Researcher: A binder must pay for stripping water from a protein surface, by burying greasy side chains and finding partners for the polar groups it covers. How can a nanobody do that on a KEOPS complex subunit from Thermoprotei?

The target sequence, possibly a single domain, is: MKIHSELVLTYGEEREAKTVYYALKPDNVFAKEGMAIKDVLENSKIKIIVELRGNHRIIGTLYSTLNEILAHVKSIEVLLKKLK

The starting nanobody, numbered sequentially rather than by an antibody scheme, is: DVQLVESGGGLVQAGGSLRLSCAASGFTLSDYPMYWGRQAPGKGREWVSGIFIIGGTKAYASSVKGRFTISRDNAKNTLYLQMNNLKPEDTALYYCVKVKGKGGGGEADNDANLYWGQGTQVTVSS

Predicted complex (target, then binder):
Amino acid sequence: MKIHSELVLTYGEEREAKTVYYALKPDNVFAKEGMAIKDVLENSKIKIIVELRGNHRIIGTLYSTLNEILAHVKSIEVLLKKLK
Amino acid sequence: DVQLVESGGGLVQAGGSLRLSCAASGFTLSDYPMYWGRQAPGKGREWVSGIFIIGGTKAYASSVKGRFTISRDNAKNTLYLQMNNLKPEDTALYYCVKVKGKGGGGEADNDANLYWGQGTQVTVSS
């Protein structure tokens, strides 16, 4: 079974998106066996693509991975606002 | 009081399109992960597509990616599955599925944590 998913992060300005994009390395931090993670910067949006391969139990794995990514993104956003 | 009522199935020629609807009542649809599942004759249930509460993330089985689109209308409390470029192998009984808890997709791996609709039949002829 293979699942394709897309999480989209939207920012007010391109600079905000760019800063989060370069601080966020989801393929290095969240990669697990049977999982491919890519991110794409498009103007003021970051698209995070998660692909999973395995048995039908990978739906739970997808959900936990998305939660971990969002928690990490929020930490980056808080840190970057403090540096301003 | 949880009710899931699927509609929009039917007979269609290969290459055709159908839009499935799932009218939900007894809960707010956007507060829970929601799935479409299907069961073809003589086969087990197959997960088709889901919409997660995390950022409205949408996910698809690779067999339907690019052809099927999951969506929801929160004002109507309704889940949709737009099915384009239908193939004979898409023939199945399609179910709308709600996870009982808000804990996410991990609960979906256990049938005891799922509410299933009655299903709507999709038949694709060549």
């Amino acid at each position: 079974m293979k699942i394709h998913s897309e999480l989209v992060l939207t920012y007010g300005e391109e600079r905000e998106a760019k800063t989060v994009y370069y601080a966020l390395k989801p393929d290095n931090v969240f990669a697990k066996e049977g999982m491919a993670i890519k991110d794409v910067l498009e103007n003021s949006k970051i698209k995070i693509i998660v692909e999973l391969r395995g048995n039908h139990r990978i739906i739970g794995t997808l959900y936990s991975t998305l939660n971990e990514i969002l928690a990490h993104v929020k930490s980056i956003e808080v840190l970057l606002k403090k540096l301003k | 009081d949880v009710q899931l009522v699927e509609s929009g199935g039917g007979l269609v020629q290969a290459g055709g399109s159908l839009r499935l609807s799932c009218a939900a009542s007894g809960f707010t649809l956007s507060d829970y992960p929601m799935y479409w599942g299907r069961q073809a004759p003589g086969k087990g249930r197959e997960w088709v597509s889901g919409i997660f509460i995390i950022g409205g993330t949408k996910a698809y089985a690779s067999s339907v990616k690019g052809r099927f689109t999951i969506s929801r209308d929160n004002a109507k409390n309704t889940l949709y599955l737009q099915m384009n470029n239908l193939k004979p192998e898409d023939t199945a009984l399609y179910y709308c599925v709600k996870v009982k808890g808000k804990g996410g997709g991990g609960e979906a791996d256990n049938d005891a944590n799922l509410y299933w609709g009655q299903g709507t039949q999709v038949t694709v002829s060549s």

Modeller: Every structure and change in binding here is computed, and none is confirmed by measurement. The starting nanobody is our working design. It has no reliable pose on the target, so its contacts are unknown.

Researcher: Is Tyr35→Glu, in the binder's CDR1, an upgrade for binding?

Modeller: No, it's a predicted downgrade, and the pose remains uncertain. Trading an aromatic ring for a charge may remove useful packing surface.

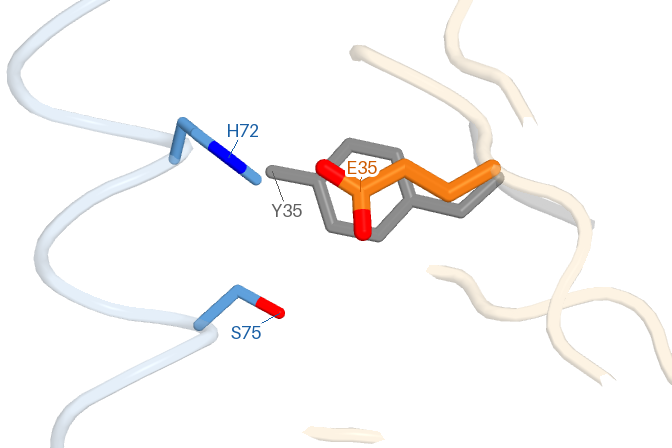
Tyr35→Glu near target His72 and Ser75, with the old binder overlaid on the new pose; close-ups show the old side chain gray, the new one orange and target residues blue. In every panel, a dashed line is a polar contact in that particular model; the text goes by what most predictions agree on, which may be fewer bonds.

Researcher: Does Gly105→His, in CDR3, disrupt association with the target?

Modeller: No, predicted association is about the same. The loop seems to tolerate histidine, but no dependable pose emerges.

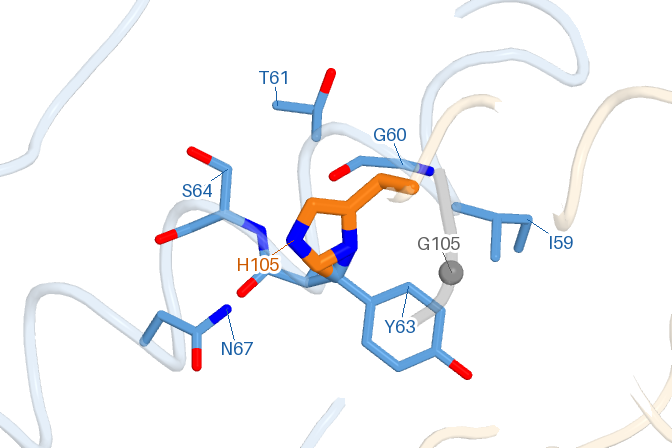
Gly105→His with target Ile59, Gly60, Tyr63 and Asn67.

Researcher: Is the neighbouring Gly104→Phe mutant expected to keep, gain or lose binding?

Modeller: It is likely to lose some. The pose is still unresolved, so I can only suggest that the loop needs glycine's flexibility or small size.

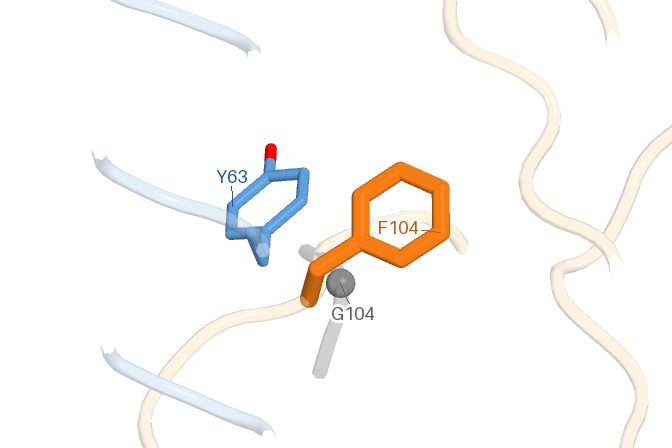
Gly104→Phe with target Tyr63.

Researcher: How does Asp109→Lys, a charge reversal in CDR3, look?

Modeller: Poor; predicted binding deteriorates. The acid may be useful here, though there is no settled pose to show a partner.

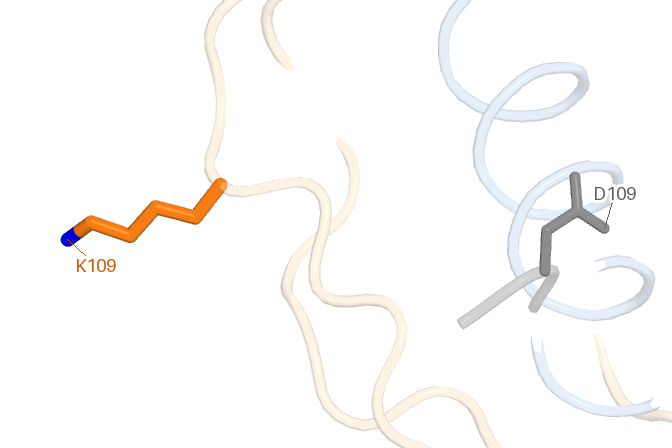
Asp109→Lys, with the old binder overlaid on the new pose and no target residue close enough to draw.

Researcher: Does Asn113→Phe, late in CDR3, strengthen or weaken the complex?

Modeller: It weakens it in the prediction. Neither version docks convincingly, so contacts cannot explain why.

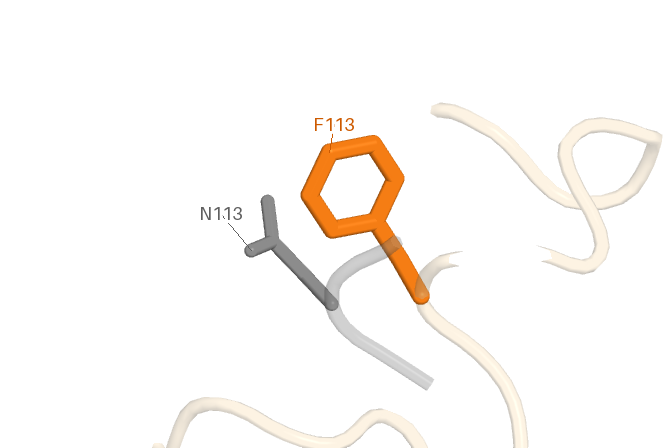
Asn113→Phe, with no target residue close enough to draw.

Researcher: Is Gly103→Val, in CDR3's glycine run, an upgrade?

Modeller: No, a computed downgrade, again without a trustworthy pose. Valine's branched side chain may forbid backbone angles that the loop needs.

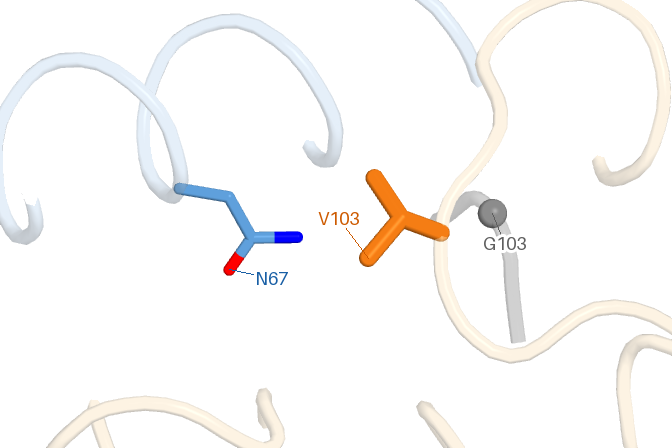
Gly103→Val near target Asn67, with the old binder overlaid on the new pose.

Researcher: Back in CDR1, does Tyr35→Thr disrupt association?

Modeller: Yes, it is predicted to, and the placement stays uncertain. A small neutral residue loses ground just as glutamate does, which suggests that the tyrosine itself matters.

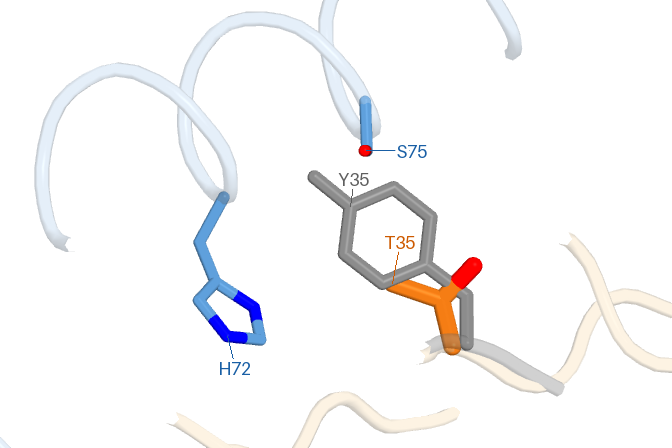
Tyr35→Thr near target His72 and Ser75, with the old binder overlaid on the new pose.

Researcher: Thr57 in the binder's CDR2 has no known contacts either. Should Thr57→Asn keep, gain or lose binding?

Modeller: It is likely to keep it. A pose does appear, with the asparagine hydrogen bonding to target Ser5 and resting against Leu7 and Leu66. Those contacts bring no clear advantage, so the working design is still the starting sequence.

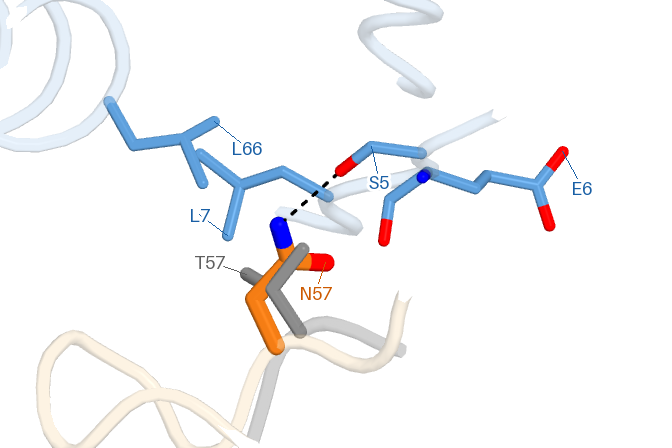
Thr57→Asn with target Ser5, Glu6, Leu7 and Leu66.

Researcher: How does Glu107→Asp look, shortening a CDR3 acid by one carbon?

Modeller: Promising: predicted binding improves, and this becomes the working design. The nanobody now has a defined pose, yet Asp107 makes no lasting contact with the target. The effect may be indirect, through the shape of the loop.

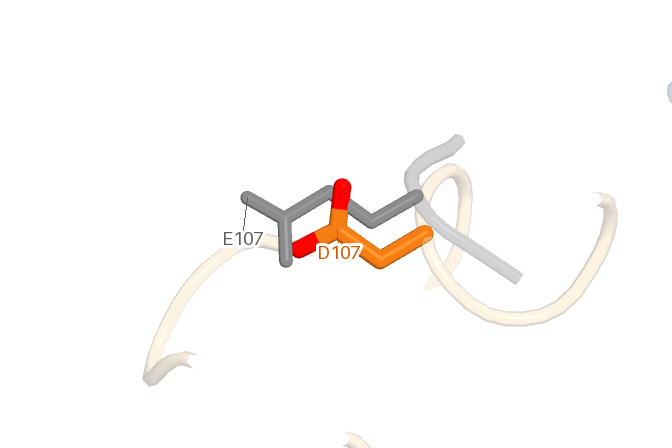
Glu107→Asp, with no target residue close enough to draw.

Researcher: In that pose, binder Gly105 grazes target Ile59, Gly60 and Tyr63. Does Gly105→Ile strengthen or weaken the complex?

Modeller: It weakens the modelled complex, and the pose becomes unreliable. Histidine is tolerated in the starting sequence, so size alone may not be the trouble. Isoleucine's branching next to the backbone could strain the loop.

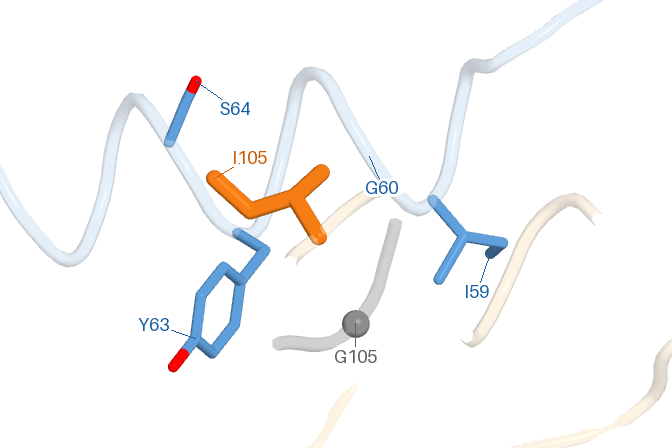
Gly105→Ile overlaid on the earlier pose, with target Ile59, Gly60, Tyr63 and Ser64.

Researcher: Ala108 in CDR3 only brushes target Ile59. Is Ala108→Pro an upgrade?

Modeller: No, it's a sideways move in the prediction, so alanine stays. Proline lies against target Ile59, Gly60 and Tyr63, but touching more residues need not mean a better fit.

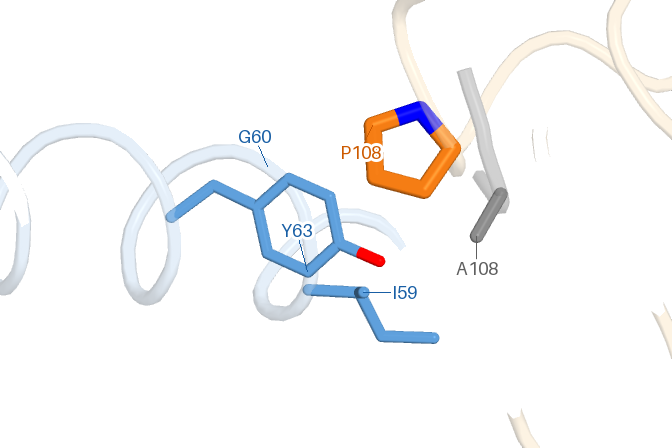
Ala108→Pro with target Ile59, Gly60 and Tyr63.

Researcher: Phe52 in CDR2 sits against target Leu62 and Tyr63. Does Phe52→Met disrupt association?

Modeller: Yes, predicted association is severely disrupted, and no convincing pose remains. Methionine is also hydrophobic, so this patch of helix probably needs the broad, rigid face of a ring.

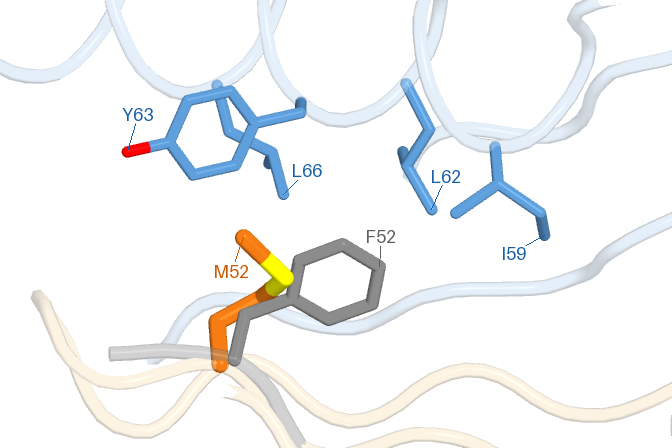
Phe52→Met overlaid on the earlier pose, with target Ile59, Leu62, Tyr63 and Leu66.

Researcher: Returning to binder Ala108 and its light touch on target Ile59, is Ala108→Phe expected to keep, gain or lose binding?

Modeller: It is likely to gain, and it joins Asp107 in the working design. The ring packs against Ile59, plausibly burying more of that greasy side chain than alanine or proline can. Binder Asp109 shifts too: it now leans on target His56, giving up its packing against Arg57 and Ile59 and its hydrogen bond to the Ile59 backbone.

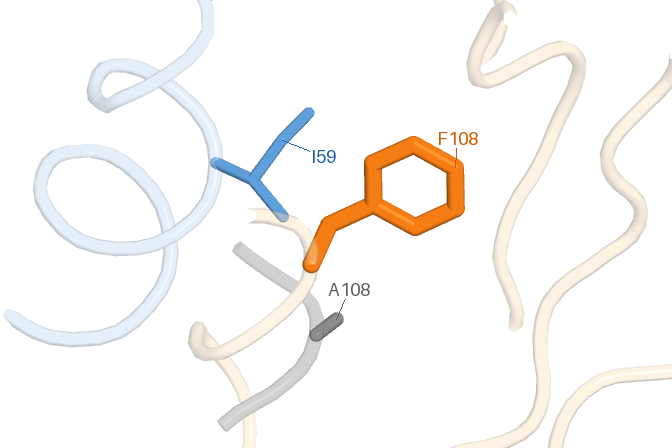
Ala108→Phe with target Ile59.

Researcher: Ile54 in CDR2 contacts target Tyr63, Leu66, Asn67 and Leu70. How does Ile54→Gln look?

Modeller: Very promising: predicted binding improves greatly, and the substitution enters the working design. Glutamine keeps all four contacts and adds hydrogen bonds to target Asn67 and the backbone of Tyr63. Binder Pro33 and Ile53 also settle against Tyr63. This spot mixes greasy and polar groups, and glutamine probably serves both, packing with its carbon stem and pairing through its amide.

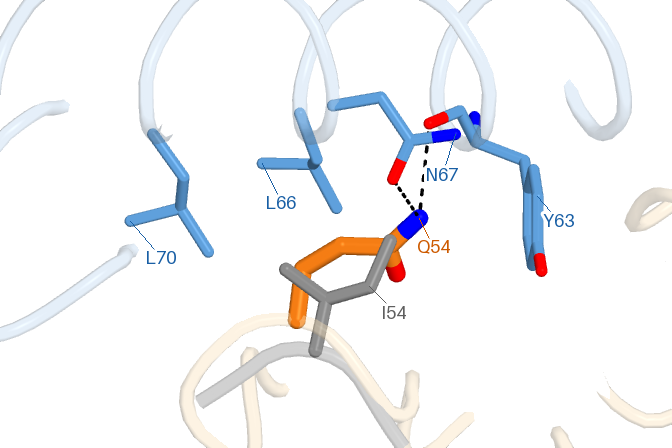
Ile54→Gln with target Tyr63, Leu66, Asn67 and Leu70.

Researcher: Binder Asp109 now packs against target His56, hydrogen bonds to it and forms a salt bridge with Arg57. Does Asp109→Glu strengthen or weaken the complex?

Modeller: Neither, by the prediction, so aspartate stays. Glutamate keeps only the packing on His56, which suggests that those particular polar links add little. Since lysine does worse in the starting sequence, charge may matter more than exact geometry.

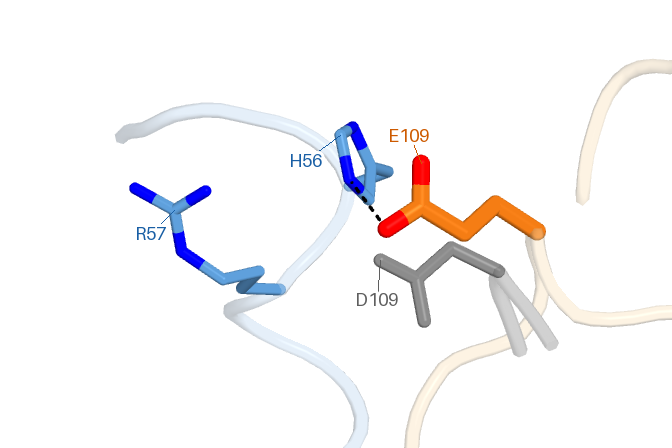
Asp109→Glu with target His56 and Arg57.

Researcher: Binder Phe108 rests on target Ile59. Is Phe108→Thr an upgrade?

Modeller: No, it's a large predicted downgrade, and the pose is no longer dependable. Small, partly polar threonine presumably cannot cover Ile59 as the ring does.

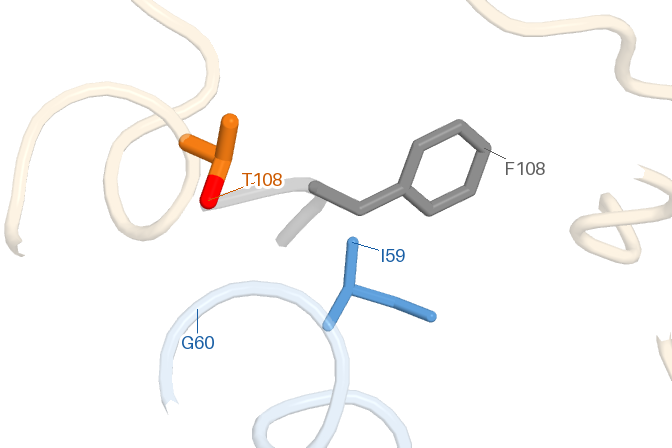
Phe108→Thr overlaid on the earlier pose, with target Ile59 and Gly60.

Researcher: Which design is best overall?

Modeller: The one carrying Ile54→Gln, Glu107→Asp and Ala108→Phe. Its predicted binding is far better than the starting nanobody's, though confidence in the interface is only moderate.

Its sequence is: DVQLVESGGGLVQAGGSLRLSCAASGFTLSDYPMYWGRQAPGKGREWVSGIFIQGGTKAYASSVKGRFTISRDNAKNTLYLQMNNLKPEDTALYYCVKVKGKGGGGDFDNDANLYWGQGTQVTVSS

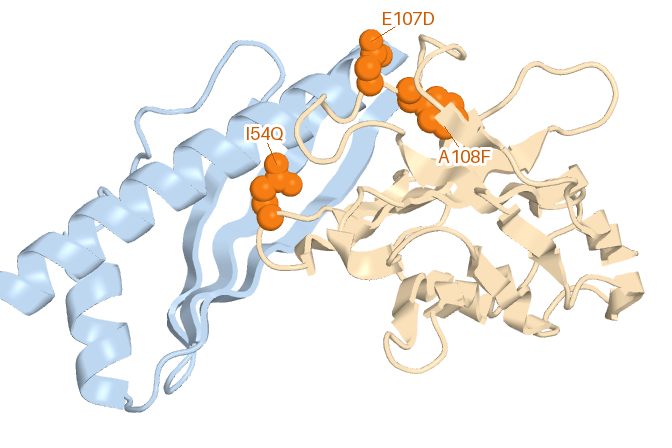
The whole final complex, with the target pale blue, the binder pale orange and the side chains at substituted positions 54, 107 and 108 as orange spheres.

Researcher: What does this target want from a binder?

Modeller: The predictions favor aromatic cover for its hydrophobic helix face. Binder Phe52 spans target Ile59, Leu62, Tyr63 and Leu66, while binder Tyr35, Trp47 and Phe108 also gather around Ile59. Further along the helix, they favor glutamine at binder position 54, which both packs and hydrogen bonds. In CDR3 they favor aspartate at 107, apparently indirectly, and either acid at 109, near target His56 and Arg57.

The model also has binder Lys58, Tyr60 and Ser62 forming backbone hydrogen bonds with target Glu6, His4 and Lys2 along a strand, though no mutant tests those positions.

The predictions argue against giving up the rings at binder positions 35, 52 and 108, putting lysine at 109, or placing bulky hydrophobic residues at 113 or in the glycine run from 103 to 105. Several of these warnings come from designs with no reliable pose, so their structural reasons remain tentative.